# Fitting an antibody Fv to a MaoC family dehydratase domain

The target is a MaoC family dehydratase N-terminal domain-containing protein from a Chloroflexota bacterium: MEHRIIPRNYYEDWNIGEKFTSPARTVTQADIVNFAGISGDYNLAHTDKEYSRTKGFEKPIVYGWLTLSIAHGLLFRLGLPINSITFMGIDGARFTHWVLPDDTIHCTAEVASKRLTSKPDRGIVNFKALVFNQRAEQVAEMTLNFMYALAPKAA

The starting antibody Fv is: VH: EVKLVESGGGLVQPGGSLKLSCATSGFNIDNHLVYWVRQNSEKRLEWVAFINPSPDSAFYADIVKGRFTISRDNAKNTLYLQMSRLKSEDTAMYYCTRNNFSFGPSPLQPEYKNDWGQGTLVTVSA VL: DIQMTQTTSSLSASLGDRVTISCRASQDISYYLNWYQQKPDGTVKLLIFYASFLQSGVPSRFSGSGSGTDYSLTISNLEQEDIATYFCQQRSRGTVTFGGGTKLEIL

This is the structural model for those sequences.
């Protein structure tokens, strides 16, 4: 069963303190291999199974960047950023637990703050996102900054 | 200093109800995995329940499903276990514990933030 | 639920000995295995996580090993303070289960 919201168009549609939960997704060894090819990051911890075993892991660990990328995609599947103008940035990203192949992760988001820009027709909505594994352990956190249009005013 | 202090244990009849509390300090329960574990007279440890830090998704051992409810009050930094339809098999010392991964004081020395309370005794007898 | 079996419930050894405590899971738990120590006064403490990682503050004479369904805790150079009951615990899936415990006595 997927978690979804009705996509929201405007800055004003988001209220500080609202909370959301994304669908879940299993992270696979194939995801790691594909991300290595895309990123060019061939650090042994992510790409060398025998090296991983010398560190006590059965399989190479998931990139921090890949976890963040998947979390963003899970929020997109939830419907959260789908009608934003653009993704502006990430604040305060931290990794709080390793992620291993075959872990299943999901993301929660809370509207943490909002601000208007120097352009009067748009604003930034900041979502505090937490990423959890199938054991309810937090593996990452970040604040995502999305730009939204302001709602049209009645004439 | 991290502390977990359980309370609310006591003697109850079979079929009765009891509410346990776990008062915590030195950390914030809204972003930590905190759960209940019990130890019976044969010294067997059994996990009982935990609650997802956000949102409130509760997980229970099969033997207590439908009878126990875990909850938390983030403002009071307190975890609760509401027990109902108690059976003699529920007699145990009930511990509150946290177990959260950390990369530790050194970035290359991972550890768990693992702390246990002293326990509160629940006795279910006729 | 995944059942965890510690077939040895009680074990006696001498100071300085090497002791191995075994733990078997009813199915593959992929290294998601912790070891806990419970002292006679009831105090519980994590020793090993993810099968082989030593918890901070735990003496290096403790080590963990294993894979799949079979895991072990080894205590080298046994000391008086190691009198305790040792529990394995799996957390590979949505639930958590403990082994029955192995009580270690020094004689």
């Amino acid at each position: 069963m997927e978690h979804r919201i009705i996509p929201r168009n405007y800055y004003e549609d988001w209220n500080i303190g609202e909370k959301f939960t994304s669908p879940a997704r299993t992270v696979t060894q194939a995801d790691i291999v594909n991300f290595a090819g895309i990123s060019g990051d061939y650090n042994l911890a992510h790409t060398d199974k025998e090296y991983s075993r010398t560190k006590g892991f059965e399989k190479p660990i998931v990139y921090g960047w890949l976890t963040l990328s998947i979390a963003h995609g899970l929020l997109f599947r939830l419907g959260l950023p789908i009608n934003s103008i653009t993704f502006m940035g990430i604040d305060g990203a931290r990794f709080t637990h390793w992620v291993l192949p075959d872990d299943t992760i999901h993301c929660t988001a809370e509207v943490a703050s909002k601000r208007l820009t120097s352009k009067p027709d748009r604003g930034i909505v900041n979502f505090k996102a937490l990423v959890f594994n199938q054991r309810a352990e937090q593996v990452a956190e970040m604040t995502l900054n999305f730009m939204y249009a302001l709602a049209p005013k009645a004439a | 200093e991290v502390k977990l202090v359980e309370s609310g244990g006591g003697l109850v009849q079979p079929g009765g109800s009891l509410k346990l509390s776990c008062a915590t300090s030195g950390f914030n329960i809204d972003n930590h995995l905190v759960y209940w574990v019990r130890q019976n007279s044969e010294k067997r440890l059994e996990w009982v329940a935990f609650i997802n830090p956000s949102p409130d998704s509760a997980f229970y051992a099969d033997i207590v499903k439908g009878r126990f409810t875990i909850s938390r009050d983030n403002a009071k930094n307190t975890l609760y276990l509401q027990m109902s339809r108690l059976k003699s098999e529920d007699t145990a010392m009930y511990y509150c514990t946290r177990n959260n991964f950390s990369f530790g004081p050194s970035p290359l020395q991972p550890e768990y933030k693992n702390d246990w309370g002293q326990g509160t005794l629940v006795t279910v007898s006729a | 639920d995944i059942q965890m079996t510690q077939t040895t419930s009680s074990l006696s050894a001498s100071l300085g000995d090497r002791v191995t405590i075994s733990c078997r899971a009813s199915q593959d738990i992929s290294y998601y295995l912790n070891w806990y120590q419970q002292k006679p006064d009831g105090t519980v403490k994590l020793l090993i996580f993810y099968a082989s990682f030593l918890q901070s503050g735990v003496p290096s004479r403790f080590s963990g090993s294993g894979s799949g369904t079979d895991y072990s805790l080894t205590i080298s150079n046994l000391e008086q303070e190691d009198i305790a009951t040792y529990f394995c615990q799996q957390r590979s899936r949505g639930t958590v289960t403990f082994g029955g415990g192995t009580k270690l006595e020094i004689l």

The site consists mostly of target loops. Aromatic residues from CDR-H3 and CDR-L2 surround His97 and Trp98, the light chain covers Gly56 to Glu58, and both chains meet the loop carrying Arg135, Ala136 and Glu137.

Antibody residues are marked VH or VL and numbered sequentially along each chain; unmarked residues belong to the target. Every structure and outcome here comes from computational prediction, with nothing measured. Each mutant is built on and compared with the working design, the best so far.

## The edges of the site

Is the VL Phe53→Tyr/VL Gly94→Ala mutant predicted to bind more strongly?

No, it appears comparable, so the starting Fv remains the working design. The tyrosine preserves the packing against Gly56, Phe57 and Trp98 and adds hydrogen bonds to the Gly56 and Phe57 backbone. The alanine rests on Arg135 and forms a backbone hydrogen bond with Gln134. Losses at Glu137, including its bond to VH Tyr112, may offset these gains.

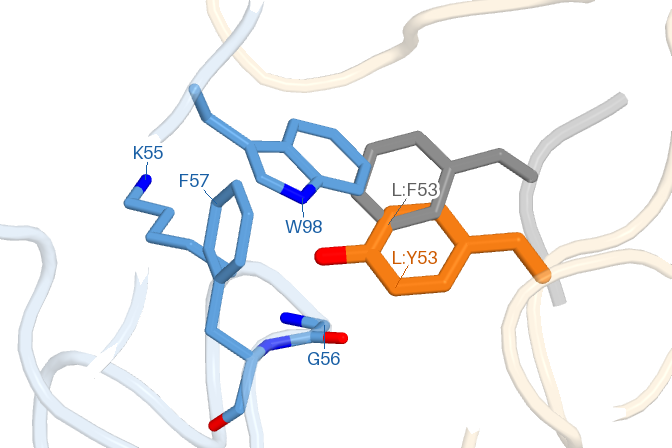
VL Phe53→Tyr is shown with the old side chain in gray, the new one in orange, and target residues Lys55, Gly56, Phe57 and Trp98 in blue. Here and below, any dashes link polar atoms that lie close in one sampled model; the text goes by what most predictions agree on, which may be fewer bonds.

Does VH Pro55→Ile/VL Tyr31→Ser retain, exceed or fall short of the working design's predicted binding?

It exceeds it, and both mutations are carried forward. The proline has no lasting contact, whereas the isoleucine grazes Thr21 and Thr108. In CDR-L1, serine hydrogen-bonds to Glu58 where tyrosine only leaned against it. A small hydroxyl side chain may suit that carboxylate better, though either mutation could account for the gain.

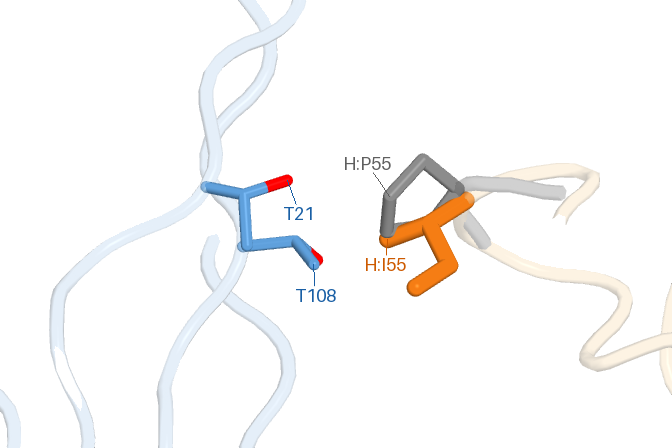
VH Pro55→Ile is shown with Thr21 and Thr108.

## The heavy-chain face

Could VH Leu33→Phe/VH Phe101→Leu weaken the interaction?

Yes, it is predicted to weaken it greatly, and the pair is dropped. In the working design, VH Leu33 lies against Ala136 and Glu137, while VH Phe101 covers Thr96, His97 and Trp98. The mutant cannot be placed reliably on the target, so crowding at the first position and lost aromatic packing at the second are only possibilities.

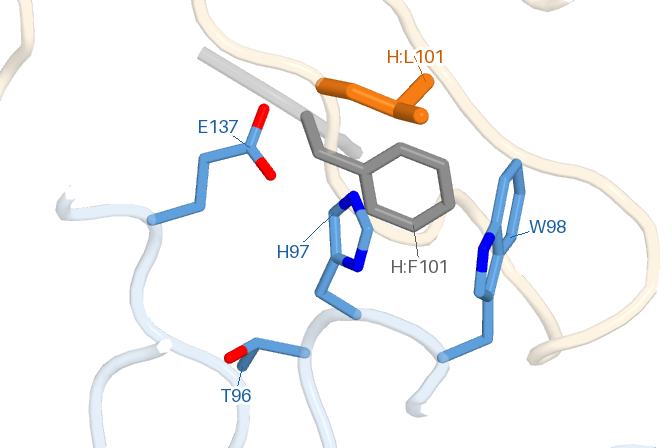
VH Phe101→Leu is shown with Thr96, His97, Trp98 and Glu137.

Is VH Ser54→Ala/VH Tyr112→Ser tolerated without loss of predicted affinity?

No, computed affinity falls, and the working design stands. Alanine sits against Phe132 just as serine does. At VH 112, however, the hydrogen bonds to His97 and Glu137 disappear, probably because serine lacks the reach. VL Tyr32 also loses its bond to Asp103, and extra packing elsewhere in CDR-H3 apparently fails to compensate.

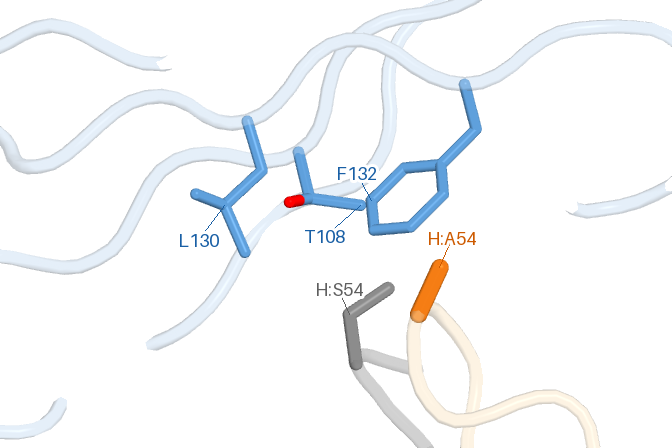
VH Ser54→Ala is shown with Thr108, Leu130 and Phe132.

Where does VH Ser54→Tyr/VH Tyr112→Leu stand relative to the working design?

It is far behind in predicted binding and is discarded. No trustworthy arrangement of the complex emerges. Leucine cannot reproduce the hydrogen bonds from VH Tyr112 to His97 and Glu137, and a rigid ring at VH 54 might fit poorly beside Phe132, but both explanations are conjecture.

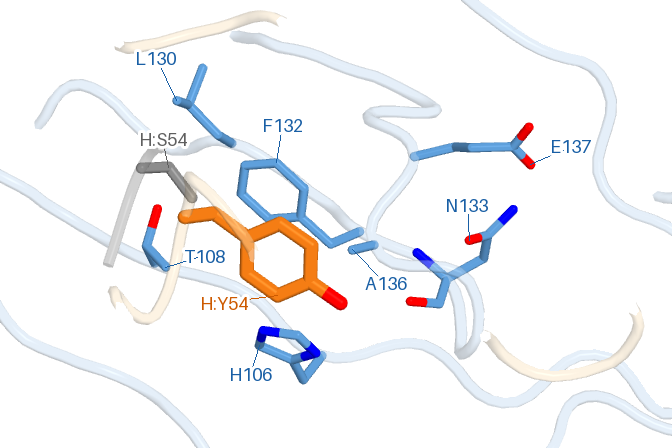
VH Ser54→Tyr, laid onto the earlier design's pose, is shown with target residues including His106, Thr108, Leu130 and Phe132.

## The light-chain face

Is the VL Tyr32→Val/VL Arg91→Trp mutant predicted to bind more strongly?

No, it comes out about the same and is not adopted. Both new residues still lie against Arg135, but valine gives up Leu100 and the Asp103 hydrogen bond, while tryptophan forfeits the Glu137 salt bridge and a bond to the Arg135 backbone. Removing a positive charge near Arg135 may repay some of this, as may new hydrogen bonds from VL Tyr50 to His97 and Arg135.

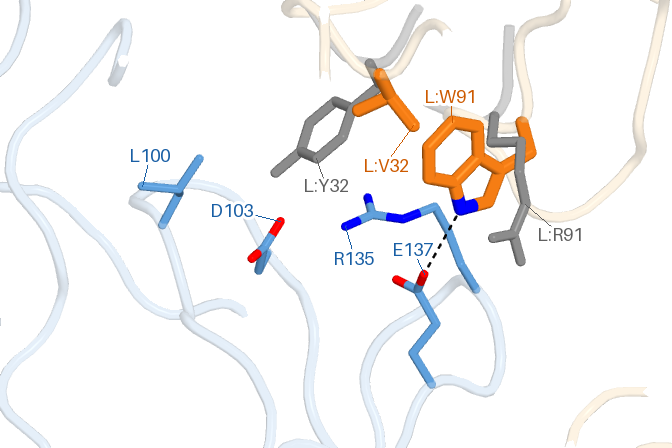
VL Tyr32→Val/VL Arg91→Trp is shown with Leu100, Asp103, Arg135 and Glu137.

Does VL Tyr50→Trp/VL Arg93→His retain, exceed or fall short of the working design's modelled binding?

It falls far short, and neither mutation is kept. VL Tyr50 nestles among Phe57, Trp98 and Leu100, whereas VL Arg93 only brushes Gln134. That makes the larger ring at VL 50 the likelier cause, but the mutant's position on the target is too uncertain to confirm it.

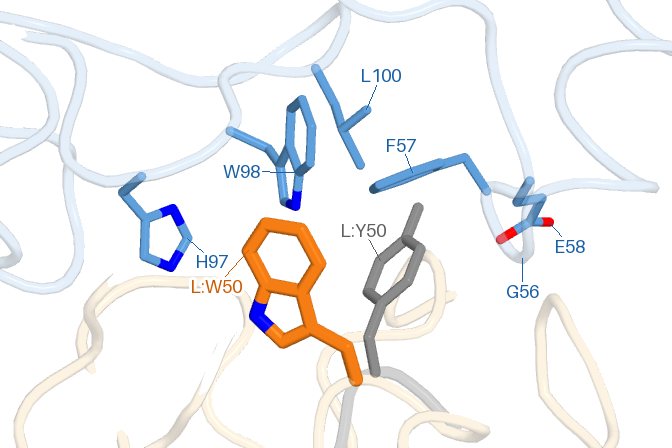
VL Tyr50→Trp is shown with target residues including Phe57, His97, Trp98 and Leu100.

## Around the Gln134–Gln138 loop

Could VH Phe50→Tyr/VH Pro53→Ala weaken the interaction?

That is unlikely: the prediction is a stronger interaction, and both mutations join the working design. VH Phe50 rests on Ala136, while the tyrosine skims Gln134, Arg135 and Ala136. VH 53 has no persistent contact before or after. These contacts do not explain the gain; the hydroxyl may suit the polar loop, or removing proline may let CDR-H2 settle differently.

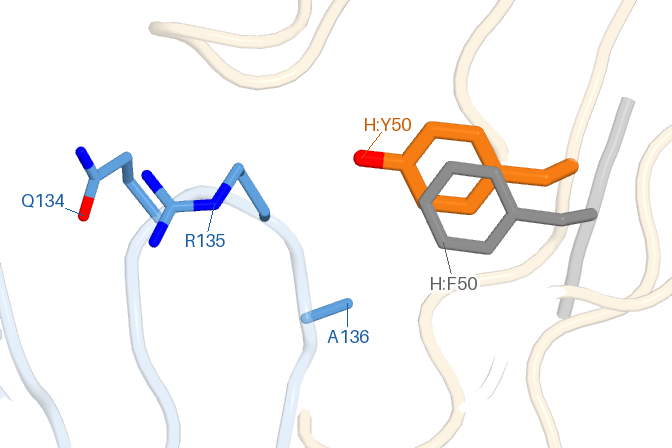
VH Phe50→Tyr is shown with Gln134, Arg135 and Ala136.

Is VH Ser54→Lys/VH Ser57→Leu tolerated without loss of predicted affinity?

Yes, computed affinity even improves, so both are carried forward. VH 54 trades its Thr21 and His106 hydrogen bonds and Phe132 packing for light contact with Leu130 and Gln138. VH 57, previously unengaged, now just reaches His106 and Ala136. The benefit may be indirect, since VH Tyr50 gains a hydrogen bond to the Arg135 backbone and VH Phe59 settles onto Ala136.

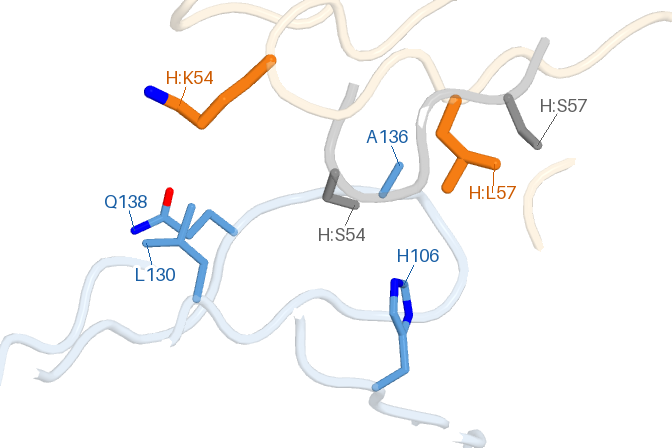
VH Ser54→Lys/VH Ser57→Leu is shown with His106, Leu130, Ala136 and Gln138, with the old binder laid onto the new pose.

Where does VH Leu33→Arg/VL Ser30→Ile stand relative to the working design?

It trails far behind in predicted binding and is set aside. Arginine replaces leucine's packing against Ala136 with hydrogen bonds to the Arg135 and Ala136 backbone, while VL 30 loses a faint contact with Glu58. The bonds from VL Tyr32 to Asp103 and VL Ser92 to Gln134 also go. Placing a charge near Arg135 may cost more than the new polar contacts return.

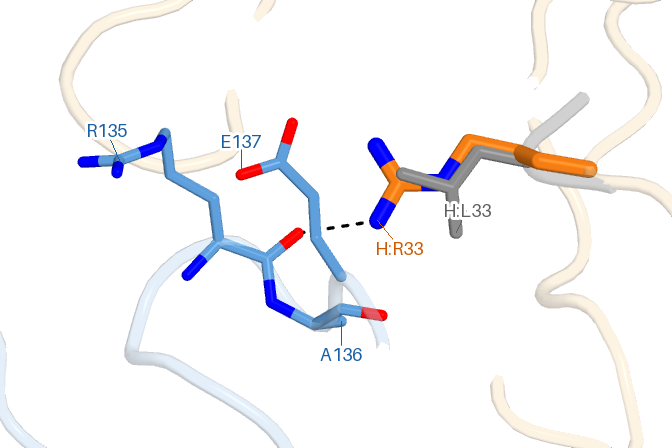
VH Leu33→Arg is shown with Arg135, Ala136 and Glu137.

Is the VH Phe59→Val/VL Gly94→Leu mutant predicted to bind more strongly?

No, it is predicted to bind more weakly and is not kept. The leucine presses against Arg135, which glycine hardly reaches, but valine loses the ring's contact with Ala136. VH Leu33 also leaves Ala136, and VH Tyr50 and VL Ser92 lose their hydrogen bonds to this loop. Together these changes suggest a looser fit around it.

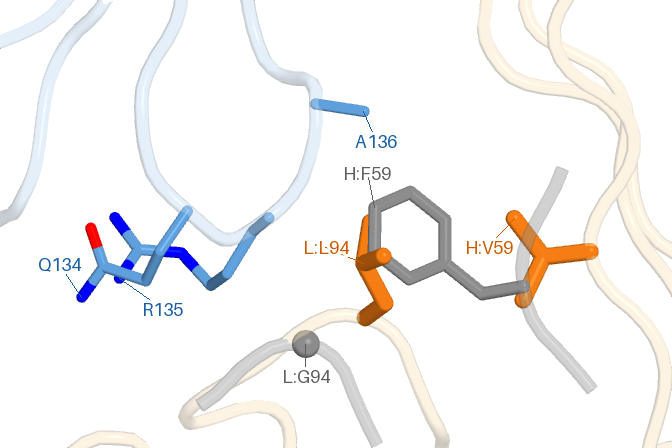
VH Phe59→Val/VL Gly94→Leu is shown with Gln134, Arg135 and Ala136.

Does VH Leu33→Ala/VL Ser92→Arg retain, exceed or fall short of the working design's predicted binding?

It falls short by a wide margin, leaving the working design unchanged. Alanine no longer reaches Ala136, although VH Asn52 now packs there. VL 92 keeps its backbone hydrogen bond to Gln134. Losing the leucine's nonpolar surface and adding positive charge near Arg135 are both plausible causes.

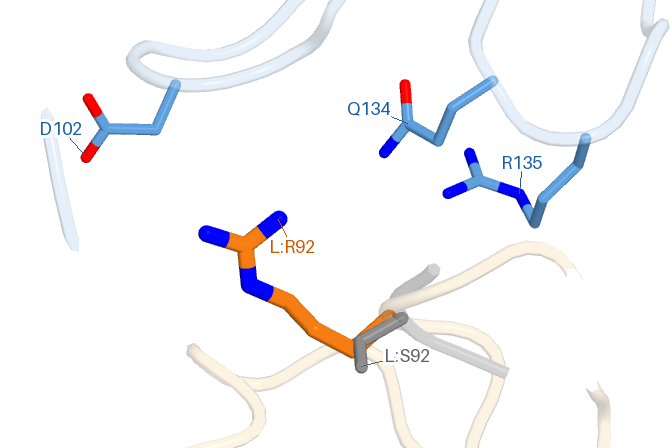
VL Ser92→Arg is shown with Asp102, Gln134 and Arg135.

## Trp98 and its neighbours

Could VH Phe101→His/VL Arg91→Lys weaken the interaction?

Yes, it is expected to weaken it, and the pair is dropped. Histidine forms a backbone hydrogen bond with Gln138 but abandons phenylalanine's contacts with His97 and Trp98. Lysine preserves both the Arg135 packing and the Glu137 salt bridge. Suspicion therefore falls on the more polar ring at VH 101, although its effect is not isolated.

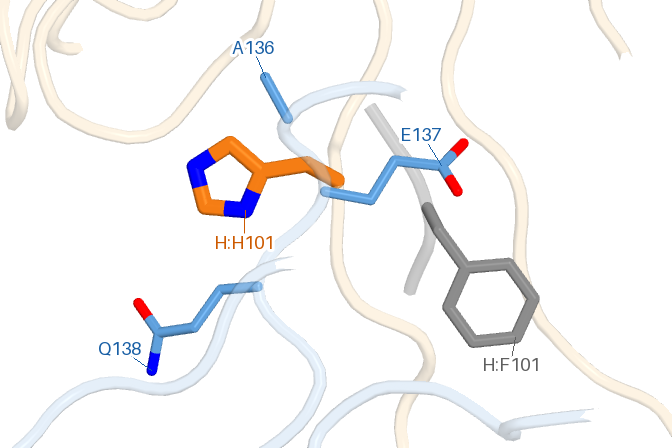
VH Phe101→His is shown with Ala136, Glu137 and Gln138, with the old binder laid onto the new pose.

Is VH Ile55→Leu/VL Phe53→Arg tolerated without loss of predicted affinity?

No, computed affinity drops sharply, so neither mutation stays. Leucine keeps the Phe132 contact and adds His106 and Ala136. Arginine still meets Phe57 and Trp98, exchanging Gly56 packing for a hydrogen bond to the Lys55 backbone, while VH Tyr50 loses its bond to Arg135. The contacts hardly explain so large a drop; a charged group may be ill suited to this aromatic patch.

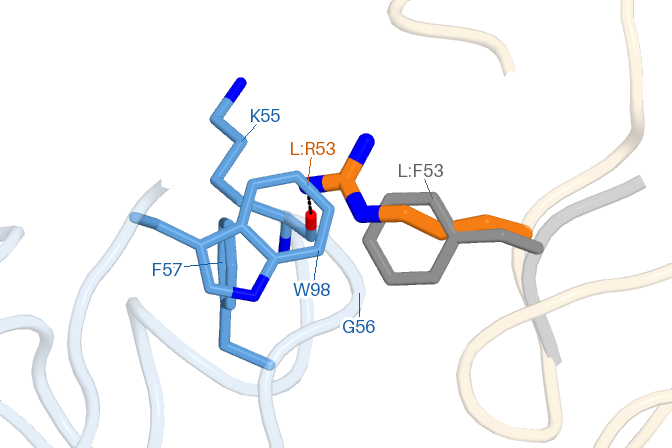
VL Phe53→Arg is shown with Lys55, Gly56, Phe57 and Trp98.

Where does VH Phe103→Ile/VL Ser92→Asp stand relative to the working design?

Its modelled binding is far behind, and it is discarded. Isoleucine keeps Thr96 and His97 but exchanges Trp98 for Phe95. The backbone hydrogen bond at VL 92 moves from Gln134 to Arg135. VL Phe53 also leaves Trp98, and VL Tyr32 loses Leu100 and Asp103, suggesting that both chains' grip on the Trp98 loop is disturbed.

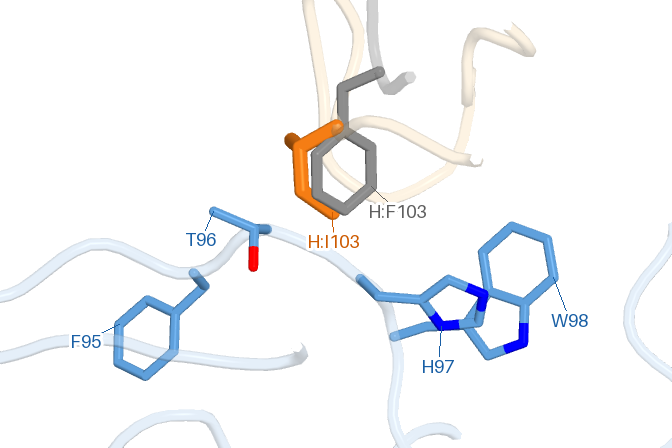
VH Phe103→Ile is shown with Phe95, Thr96, His97 and Trp98.

Is the VH Tyr112→Glu/VL Phe53→Leu mutant predicted to bind more strongly?

No, its predicted binding is far weaker, and it is not adopted. VH Tyr112 only grazes His97 and Glu137 in this working design, and glutamate makes no lasting contact. Leucine meets Gly56, Phe57 and Trp98, as phenylalanine does. The contacts thus reveal little, but repulsion from Glu137 or the loss of either flat ring could be responsible.

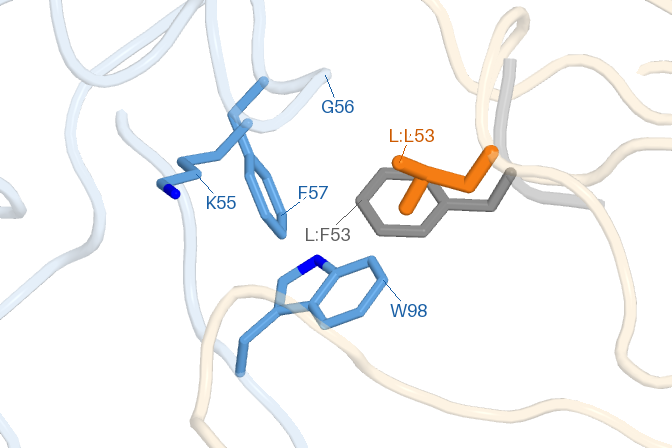
VL Phe53→Leu is shown with Lys55, Gly56, Phe57 and Trp98.

## The whole interface

The best design combines VH Phe50→Tyr/VH Pro53→Ala/VH Ser54→Lys/VH Pro55→Ile/VH Ser57→Leu/VL Tyr31→Ser. It is predicted to bind far better than the starting Fv, and its interface is modelled with confidence.

Its sequence is: VH: EVKLVESGGGLVQPGGSLKLSCATSGFNIDNHLVYWVRQNSEKRLEWVAYINAKIDLAFYADIVKGRFTISRDNAKNTLYLQMSRLKSEDTAMYYCTRNNFSFGPSPLQPEYKNDWGQGTLVTVSA VL: DIQMTQTTSSLSASLGDRVTISCRASQDISSYLNWYQQKPDGTVKLLIFYASFLQSGVPSRFSGSGSGTDYSLTISNLEQEDIATYFCQQRSRGTVTFGGGTKLEIL

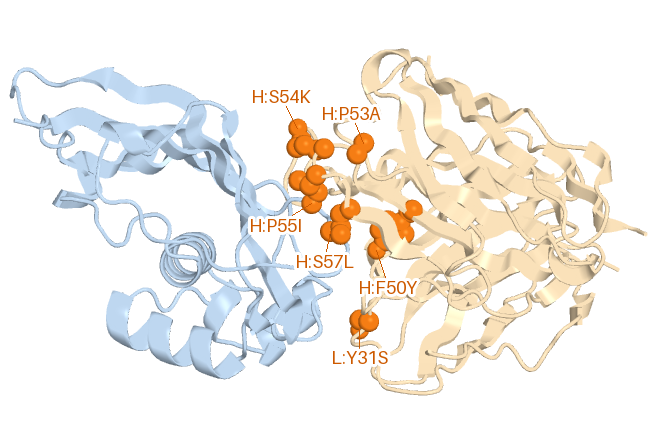
The final complex is shown with the target in pale blue, the binder in pale orange and the side chains that differ from the start as orange spheres.

Because mutations come in pairs, preferences at single positions remain inferences. Around Trp98, the predictions favor aromatic rings: phenylalanine at VH 101 and VH 103, tyrosine at VL 50, and either at VL 53. At Ala136 they favor nonpolar cover from VH Leu33 and VH Phe59, with VH Tyr50, VH Asn52 and VL Ser92 hydrogen-bonding along that loop.

The predicted gains come from reshaping CDR-H2, including isoleucine at VH 55 beside Phe132, along with a small hydroxyl side chain at VL 31 facing Glu58. VL Tyr32 and VL Arg91 supply polar partners for Asp103 and Glu137, yet appear replaceable together.

The predictions argue against removing the rings around Trp98, enlarging VL Tyr50, or replacing VH Leu33 or VH Tyr112. They also disfavor charges at VL 53 and VL 92. New hydrogen bonds seldom appear to repay lost packing against Trp98 or Ala136.